# Designing a minibinder against a Thermoprotei exonuclease

The target is a protein from Thermoprotei annotated as an exonuclease, possibly a single domain of it. The binding site consists of a strand, the loops at either end, and neighbouring helices.

Target sequence: MEEIYVVLNNVSSPQRLIDVARVVYAFKSSKVKGFAISKASGMAAQTGIPEVSRMAYKLRKSILILPSINDVIEIVKPDRVLMLVATDDAIDIGLVDLRGVKRLVVVAGGSDDAFTKAELALGEHIYIRSFSELPPPAAAVAVALCTLLKGVER

Starting binder, 66 residues: GIKINPNYFILEPAEDDDEDDEEDDKKFDEALDKIMNGEEVEGEVVKGKDGPYLKIAPPDILKELQ

Co-folded model of the target and the binder:
Amino acid sequence: MEEIYVVLNNVSSPQRLIDVARVVYAFKSSKVKGFAISKASGMAAQTGIPEVSRMAYKLRKSILILPSINDVIEIVKPDRVLMLVATDDAIDIGLVDLRGVKRLVVVAGGSDDAFTKAELALGEHIYIRSFSELPPPAAAVAVALCTLLKGVER
Amino acid sequence: GIKINPNYFILEPAEDDDEDDEEDDKKFDEALDKIMNGEEVEGEVVKGKDGPYLKIAPPDILKELQ
């Protein structure tokens, strides 16, 4: 696995958006290539987006502000899409085999009802066993990145 | 038709450092302010599924879609 892009979908809280951006941009690994925001609304769109865009600029990081997960997929062209969800069909992130994967998108929800049925069909459903409930997105992303970056070498 | 939403854009970092960071910072702040106010900004247009988007980068632009 060479590249990861993190997507935060359907976020309306500017603090949730900012916290996720801080987590993603704090990773030193060159494999963490960018951060995308899809379907931002409310104060996340109005105040959060300019703030995280300035953060990306100052840190010399990539950011994509797009209307949908489909647009992220079209632009990034990942080999696999992993969705961090608590659905009954989700598999343990520790069991994900990324050998041979070049570019990965990892999608976190910005709210409790972050995904439509159509969006859930866009990727593989993954959960993090360590959490008994769906955690805040910054925590989910941090644990997911740590797990995926340690478990992948090719 | 679909309106271009000024809140949709792509920012890519420059590959090289330069000595004019203050001038580049000013250009970035002006571009971001214009985008958030719905004003025109110079940049490349990148096509996505739901319409065109504006690509913005520092003067030493790293191409996102090569």

The target's strand runs from I63 to L66, with R60 in the loop before it, P67 in the loop after it, and Y57 and D71 on nearby helices. Every structure and outcome here comes from computational prediction, and none has been tested experimentally.

Each variant is compared with the parent sequence, the best design up to that point. Edited positions always belong to the binder.

## 1. P58Y

P58, in the binder's second helix, rests against target Y57. With P58Y, is binding tightened or loosened?

Prediction: Seemingly neither, so the parent sequence stays. The tyrosine packs on Y57 and hydrogen-bonds to its backbone. Meanwhile binder F9 loses target I49 and S53, and binder L11 loses target A56, which may offset the gain.

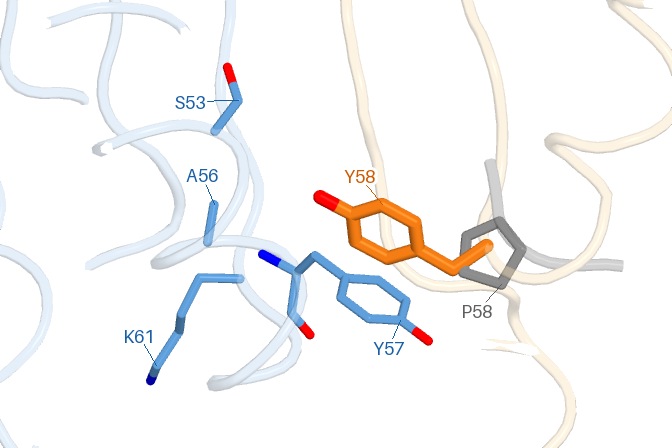
P58Y near target S53, A56, Y57 and K61, with the old side chain gray, the new one orange and target residues blue. Here and below, any dashes link polar atoms that lie close in one sampled model; the text counts only contacts that most of the models share.

## 2. D18E

D18 sits in a loop and has no lasting contact with the target. Is D18E bad news for binding?

Prediction: No, it is neutral news, and the edit is set aside. The longer acid only grazes target R60. Binder D20 gains a salt bridge to that arginine, without evident benefit.

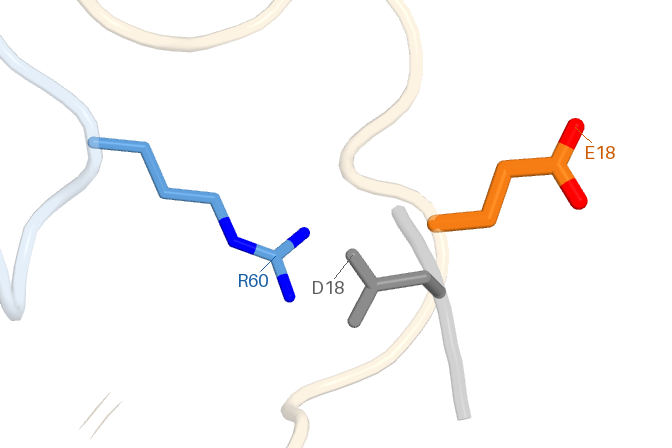
D18E near target R60, with the old binder laid onto the new pose.

## 3. D50M

Loop residue D50 hydrogen-bonds to target S68. It also packs on target D71 and bonds to it through the backbone, placing two negative charges close together. If D50M is the only difference, does binding remain the same?

Prediction: Yes, roughly, and D50 stays. Methionine keeps the backbone bond and lies against target P67 and D71. Relief from repulsion may be balanced by losing the S68 bond and binder L11's contact with target A56.

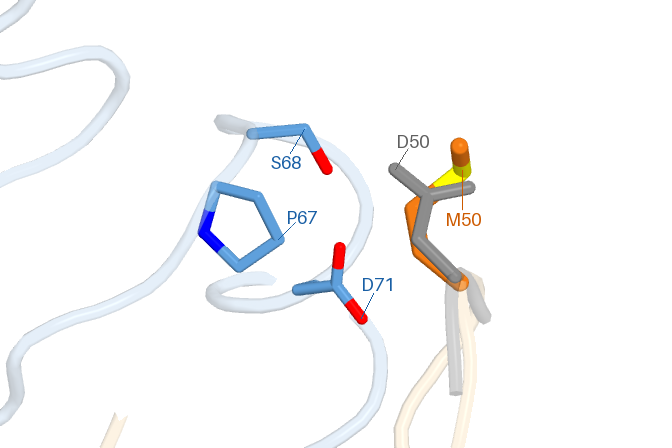
D50M beside target P67, S68 and D71.

## 4. I10E/L11V/K47N

In the binder's first strand, I10 packs on target L64 and I75. L11 touches target A56, Y57 and I63, pairing backbones with I63. K47, in the second strand, just brushes target I75. What is the verdict on I10E/L11V/K47N?

Prediction: Detrimental, and none is kept. No reliable pose emerges, so the new contacts are unknown. A charge against hydrophobic L64 and I75 is a plausible cause, as is valine's shorter reach, but the three edits cannot be separated.

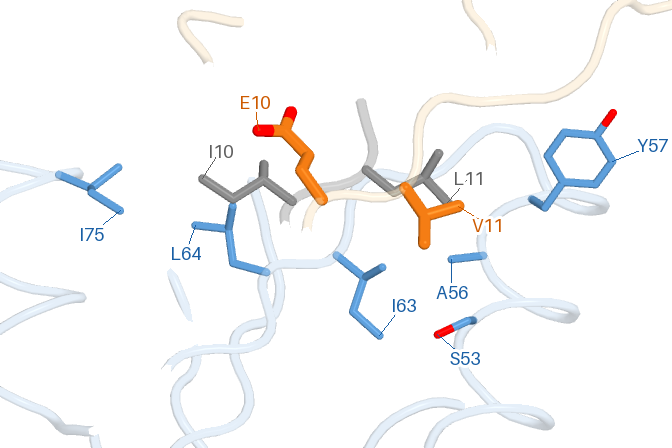
I10E and L11V among target S53, A56, Y57, I63, L64 and I75.

## 5. L11K

Here L11 changes alone, giving up the leucine that lies against target A56, Y57 and I63. Does L11K damage binding?

Prediction: It does; binding suffers, and L11 stays. The binder's placement is again uncertain. Lysine can make the same backbone bonds as leucine, so the likelier problem is a charged side chain in a largely nonpolar spot.

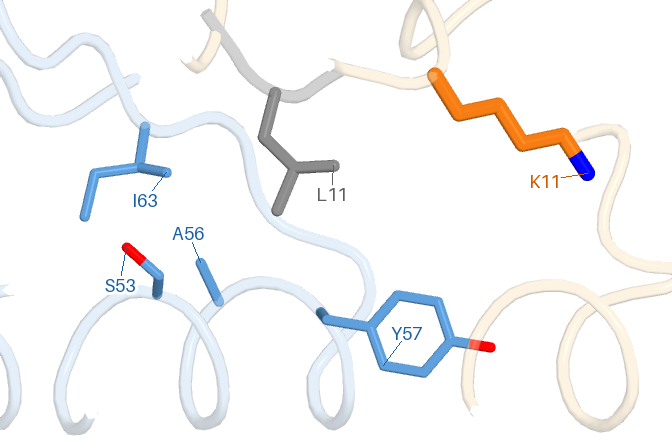
L11K laid onto the earlier design's pose, near target S53, A56, Y57 and I63.

## 6. F9L

F9, also in the first strand, packs on target I49, S53 and I65 and pairs backbones with I65. With F9L, is binding tightened or loosened?

Prediction: Loosened, by the look of it, so F9 remains. There is no trustworthy pose to inspect. Since leucine is also hydrophobic, the position may need the size or flat shape of the ring.

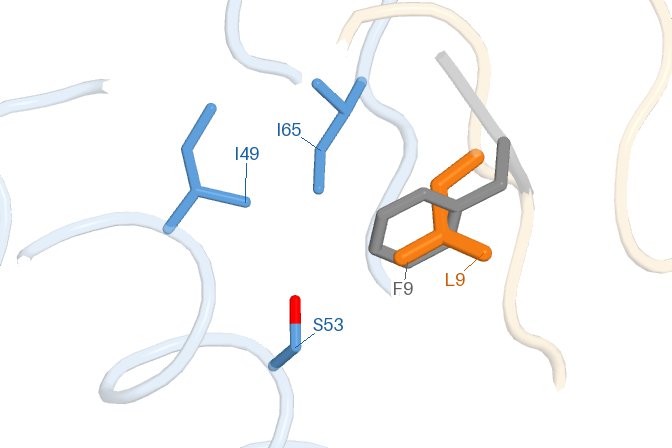
F9L near target I49, S53 and I65.

## 7. F9Q/F28W/K49Y

F9 lies on target I65 and its neighbours, while F28, in the first helix, covers target S53, R54 and Y57. Loop residue K49 touches target N70 and makes a backbone hydrogen bond to target D71. Is F9Q/F28W/K49Y bad news?

Prediction: Yes, binding suffers, and all three are dropped. The complex cannot be modelled with confidence. Losing the F9 ring could be enough, given F9L, although the bulkier W28 or the new Y49 may contribute.

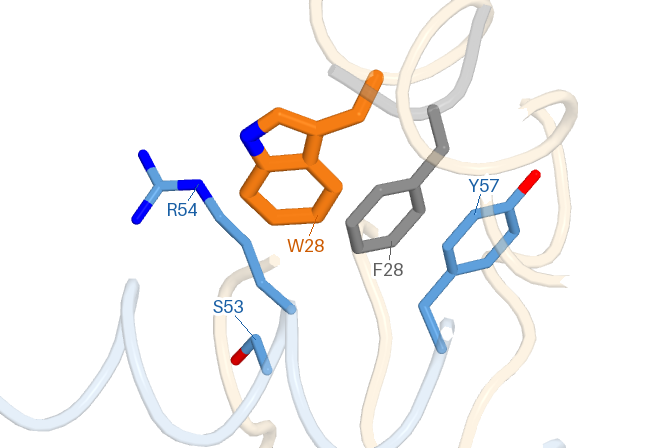
F28W laid onto the earlier design's pose, near target S53, R54 and Y57.

## 8. D25W

D25, in the first helix, packs on target Y57 and makes hydrogen bonds to it, one involving backbone. If only D25W changes, does binding remain the same?

Prediction: Yes, about the same, and D25 is retained. Tryptophan spreads over target R54, Y57 and K58 and keeps the backbone bond. The extra packing may merely make up for the other hydrogen bond, which is lost.

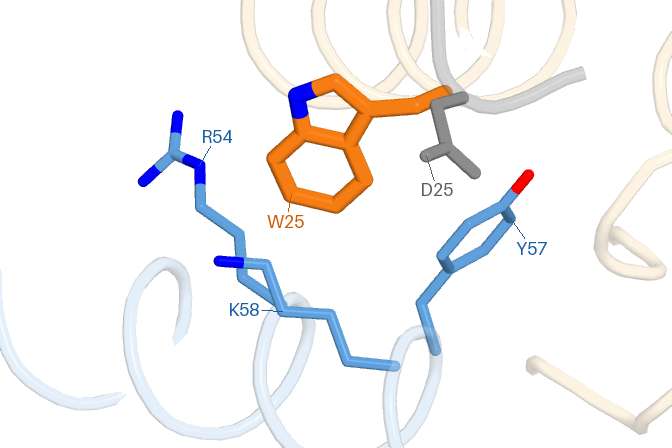
D25W against target R54, Y57 and K58.

## 9. P58N

The parent sequence still has P58 resting on target Y57. What is the verdict on P58N?

Prediction: Neutral, and the edit is not adopted. Asparagine finds no steady partner on the target, which suggests that the proline's contact contributes little.

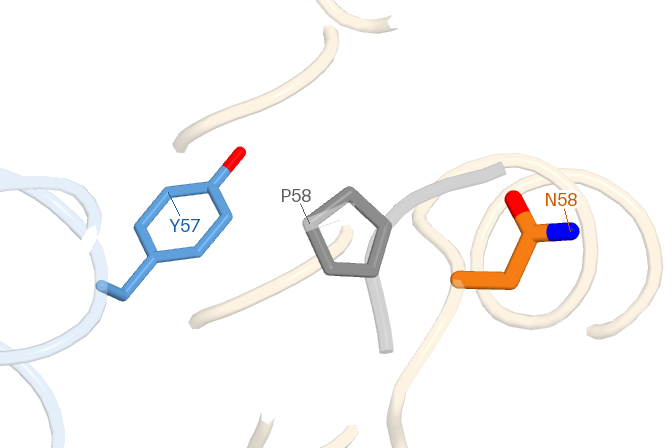
P58N near target Y57.

## 10. D18E/P58Y/E64Q

P58 touches target Y57, whereas loop residue D18 and E64, in the second helix, make no steady target contact. Does D18E/P58Y/E64Q damage binding?

Prediction: It doesn't; binding improves greatly, and this variant becomes the parent sequence. Y58 now packs on target A56, Y57 and R60 and hydrogen-bonds to the backbones of Y57 and K61. Tyrosine suits such a spot, offering a ring for packing and a hydroxyl for bonding.

E18 makes a backbone hydrogen bond to target R60, binder Y53 reaches target I75, and Q64 stays off the target. Binder F9 and L11 shed the same contacts as with P58Y alone. Because D18E and P58Y are each neutral alone and E64Q is never isolated, the credit belongs to the combination.

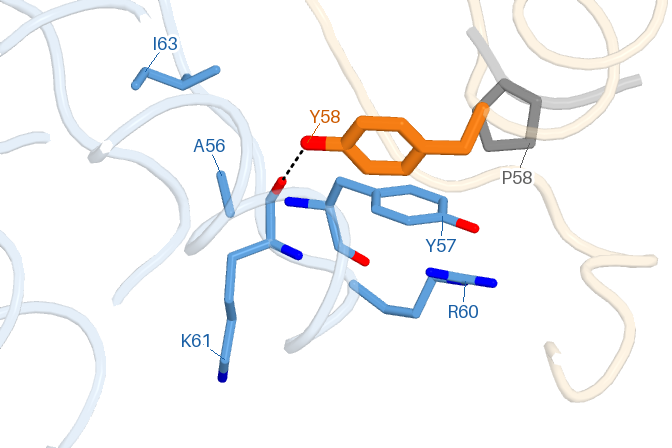
P58Y among target A56, Y57, R60, K61 and I63.

## 11. D17E

Loop residue D17 packs on target R60 and forms a salt bridge with it. With D17E, is binding tightened or loosened?

Prediction: Seemingly neither, so D17 stays. Glutamate preserves the salt bridge but not the packing, suggesting that charge matters more than length here.

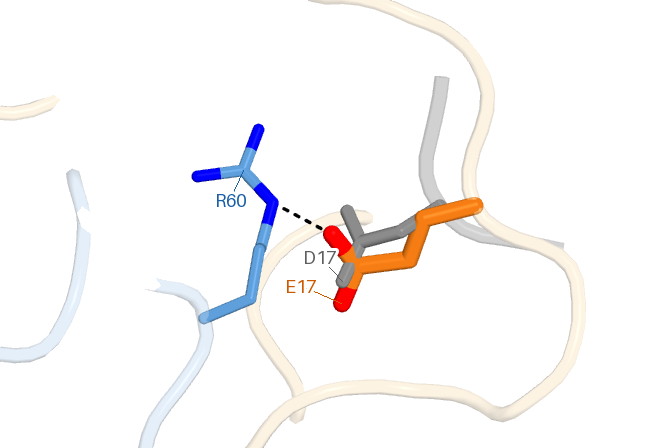
D17E beside target R60.

## 12. D20I/D24M/D50R

Loop residue D20 forms a salt bridge with target R60, and D24, in the first helix, grazes target Y57. D50 has its backbone bond to the like-charged target D71. Is D20I/D24M/D50R bad news?

Prediction: Yes, binding suffers badly, and the edits are discarded. I20 packs on target Y57 and M24 makes a backbone bond to it, while R50 touches target P67 and keeps the bond to D71. Despite these and a few other gains, the D20 salt bridge is gone and binder Y58 no longer packs on target A56 or R60. Those losses may explain the decline, though no single edit can be blamed.

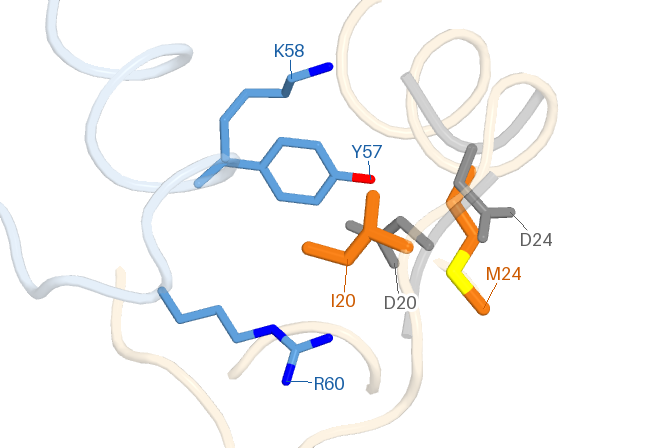
D20I and D24M near target Y57, K58 and R60.

## 13. L62K

L62, in the second helix, packs on target Y57. If L62K is the only difference, does binding remain the same?

Prediction: No, it falls sharply, and L62 is kept. Lysine scarcely reaches Y57, and binder Y58 loses its packing on target A56 and R60. The leucine probably both covers the target's ring and helps hold Y58 in place.

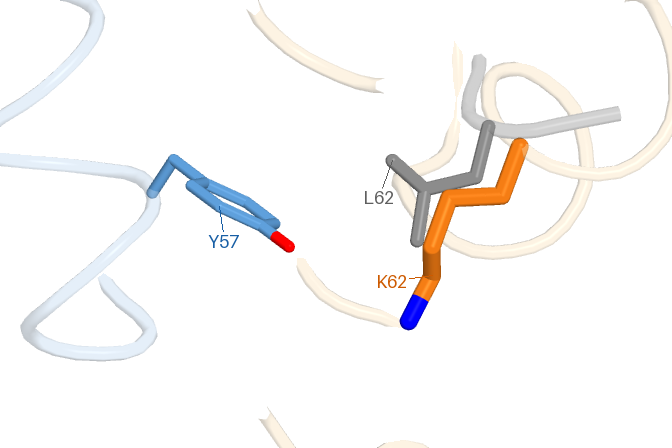
L62K near target Y57.

## 14. L65I

L65 lies in a loop at the binder's C-terminal end, with no lasting target contact. What is the verdict on L65I?

Prediction: Beneficial, and the edit joins the parent sequence. Isoleucine also stays off the target, and the only added contact is between binder P13 and target S62. The contacts do not really explain the gain, which may be indirect.

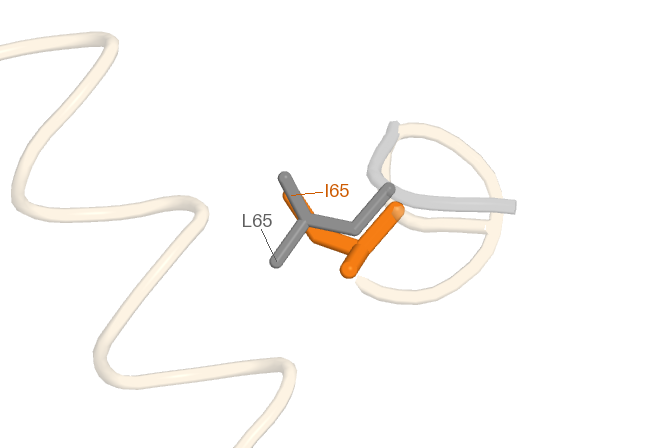
L65I, with no target residue close enough to be drawn.

## 15. E42V

E42 is a loop residue that makes no steady contact with the target. Does E42V damage binding?

Prediction: It doesn't; binding is stable, and the parent sequence is unchanged. Valine makes no steady contact either, so the swap probably goes unfelt at the interface.

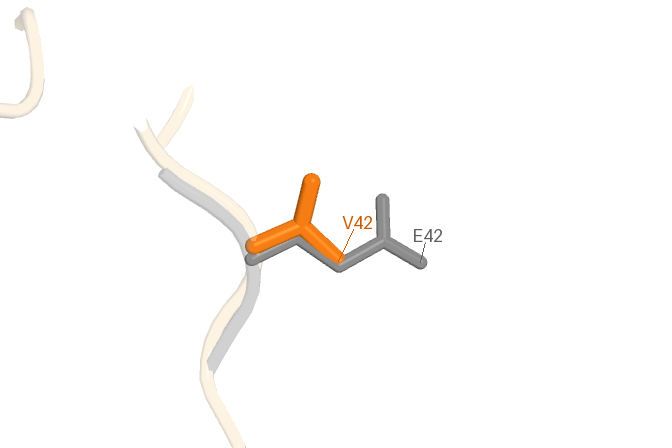
E42V, with no target residue near enough to show.

## 16. F28Y

F28 packs on target S53, R54 and Y57. With F28Y, is binding tightened or loosened?

Prediction: Loosened considerably, by the look of it, so F28 stays. Tyrosine hydrogen-bonds to the backbone of target S53 and still packs on S53 and Y57, but loses R54. Binder Y58 also loses target A56, and new contacts from binder E18 and V46 do not compensate. Making room for the hydroxyl may disturb a snug fit, a reading consistent with the decline of the variant containing F28W.

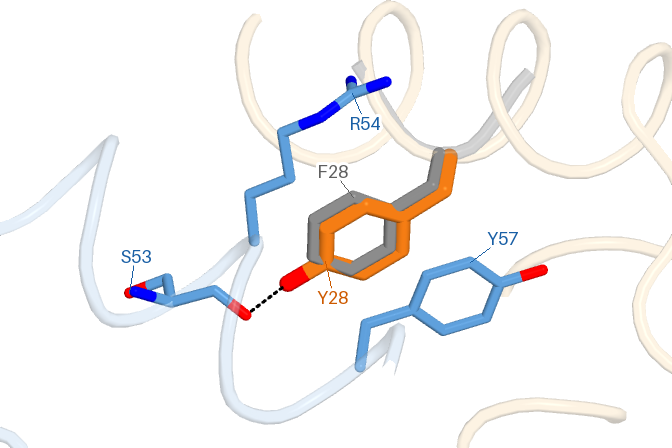
F28Y against target S53, R54 and Y57.

## What this target wants from a binder

The best design carries D18E/P58Y/E64Q/L65I. It is predicted to bind far better than the starting binder, and its interface is modelled with confidence.

Final sequence: GIKINPNYFILEPAEDDEEDDEEDDKKFDEALDKIMNGEEVEGEVVKGKDGPYLKIAYPDILKQIQ

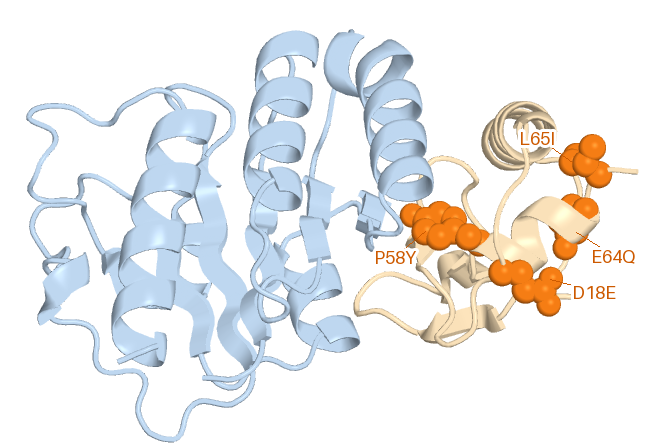
The final complex, with the target pale blue, the binder pale orange and the side chains that differ from the start as orange spheres.

The predictions favor a hydrophobic binder strand paired with the target's strand. Binder F9 and L11 bond to the backbones of target I65 and I63, with binder Y8 and I10 packing alongside. Position 9 appears to need its aromatic ring and position 11 a nonpolar side chain such as leucine.

Around target Y57, they favor phenylalanine at binder position 28, leucine at 62, and tyrosine at 58 in the company of E18 and Q64. Every large predicted decline from that arrangement coincides with Y58 losing target A56. Isoleucine is preferred at binder position 65, for unclear reasons.

Acidic side chains meet the target's basic ones in the final model: binder D17 and D20 pair with R60, D25 with K58, and D29 with R54. Either acid serves at position 17. Elsewhere, binder L32 and M36 cover target P50, and binder K49, D50 and Y53 hold target D71.

The predictions argue against lysine at binder positions 11 and 62, a smaller side chain at 9, and an added hydroxyl at 28. They also caution against trusting a new contact on its own, since extra packing or a fresh hydrogen bond can cost a better fit nearby.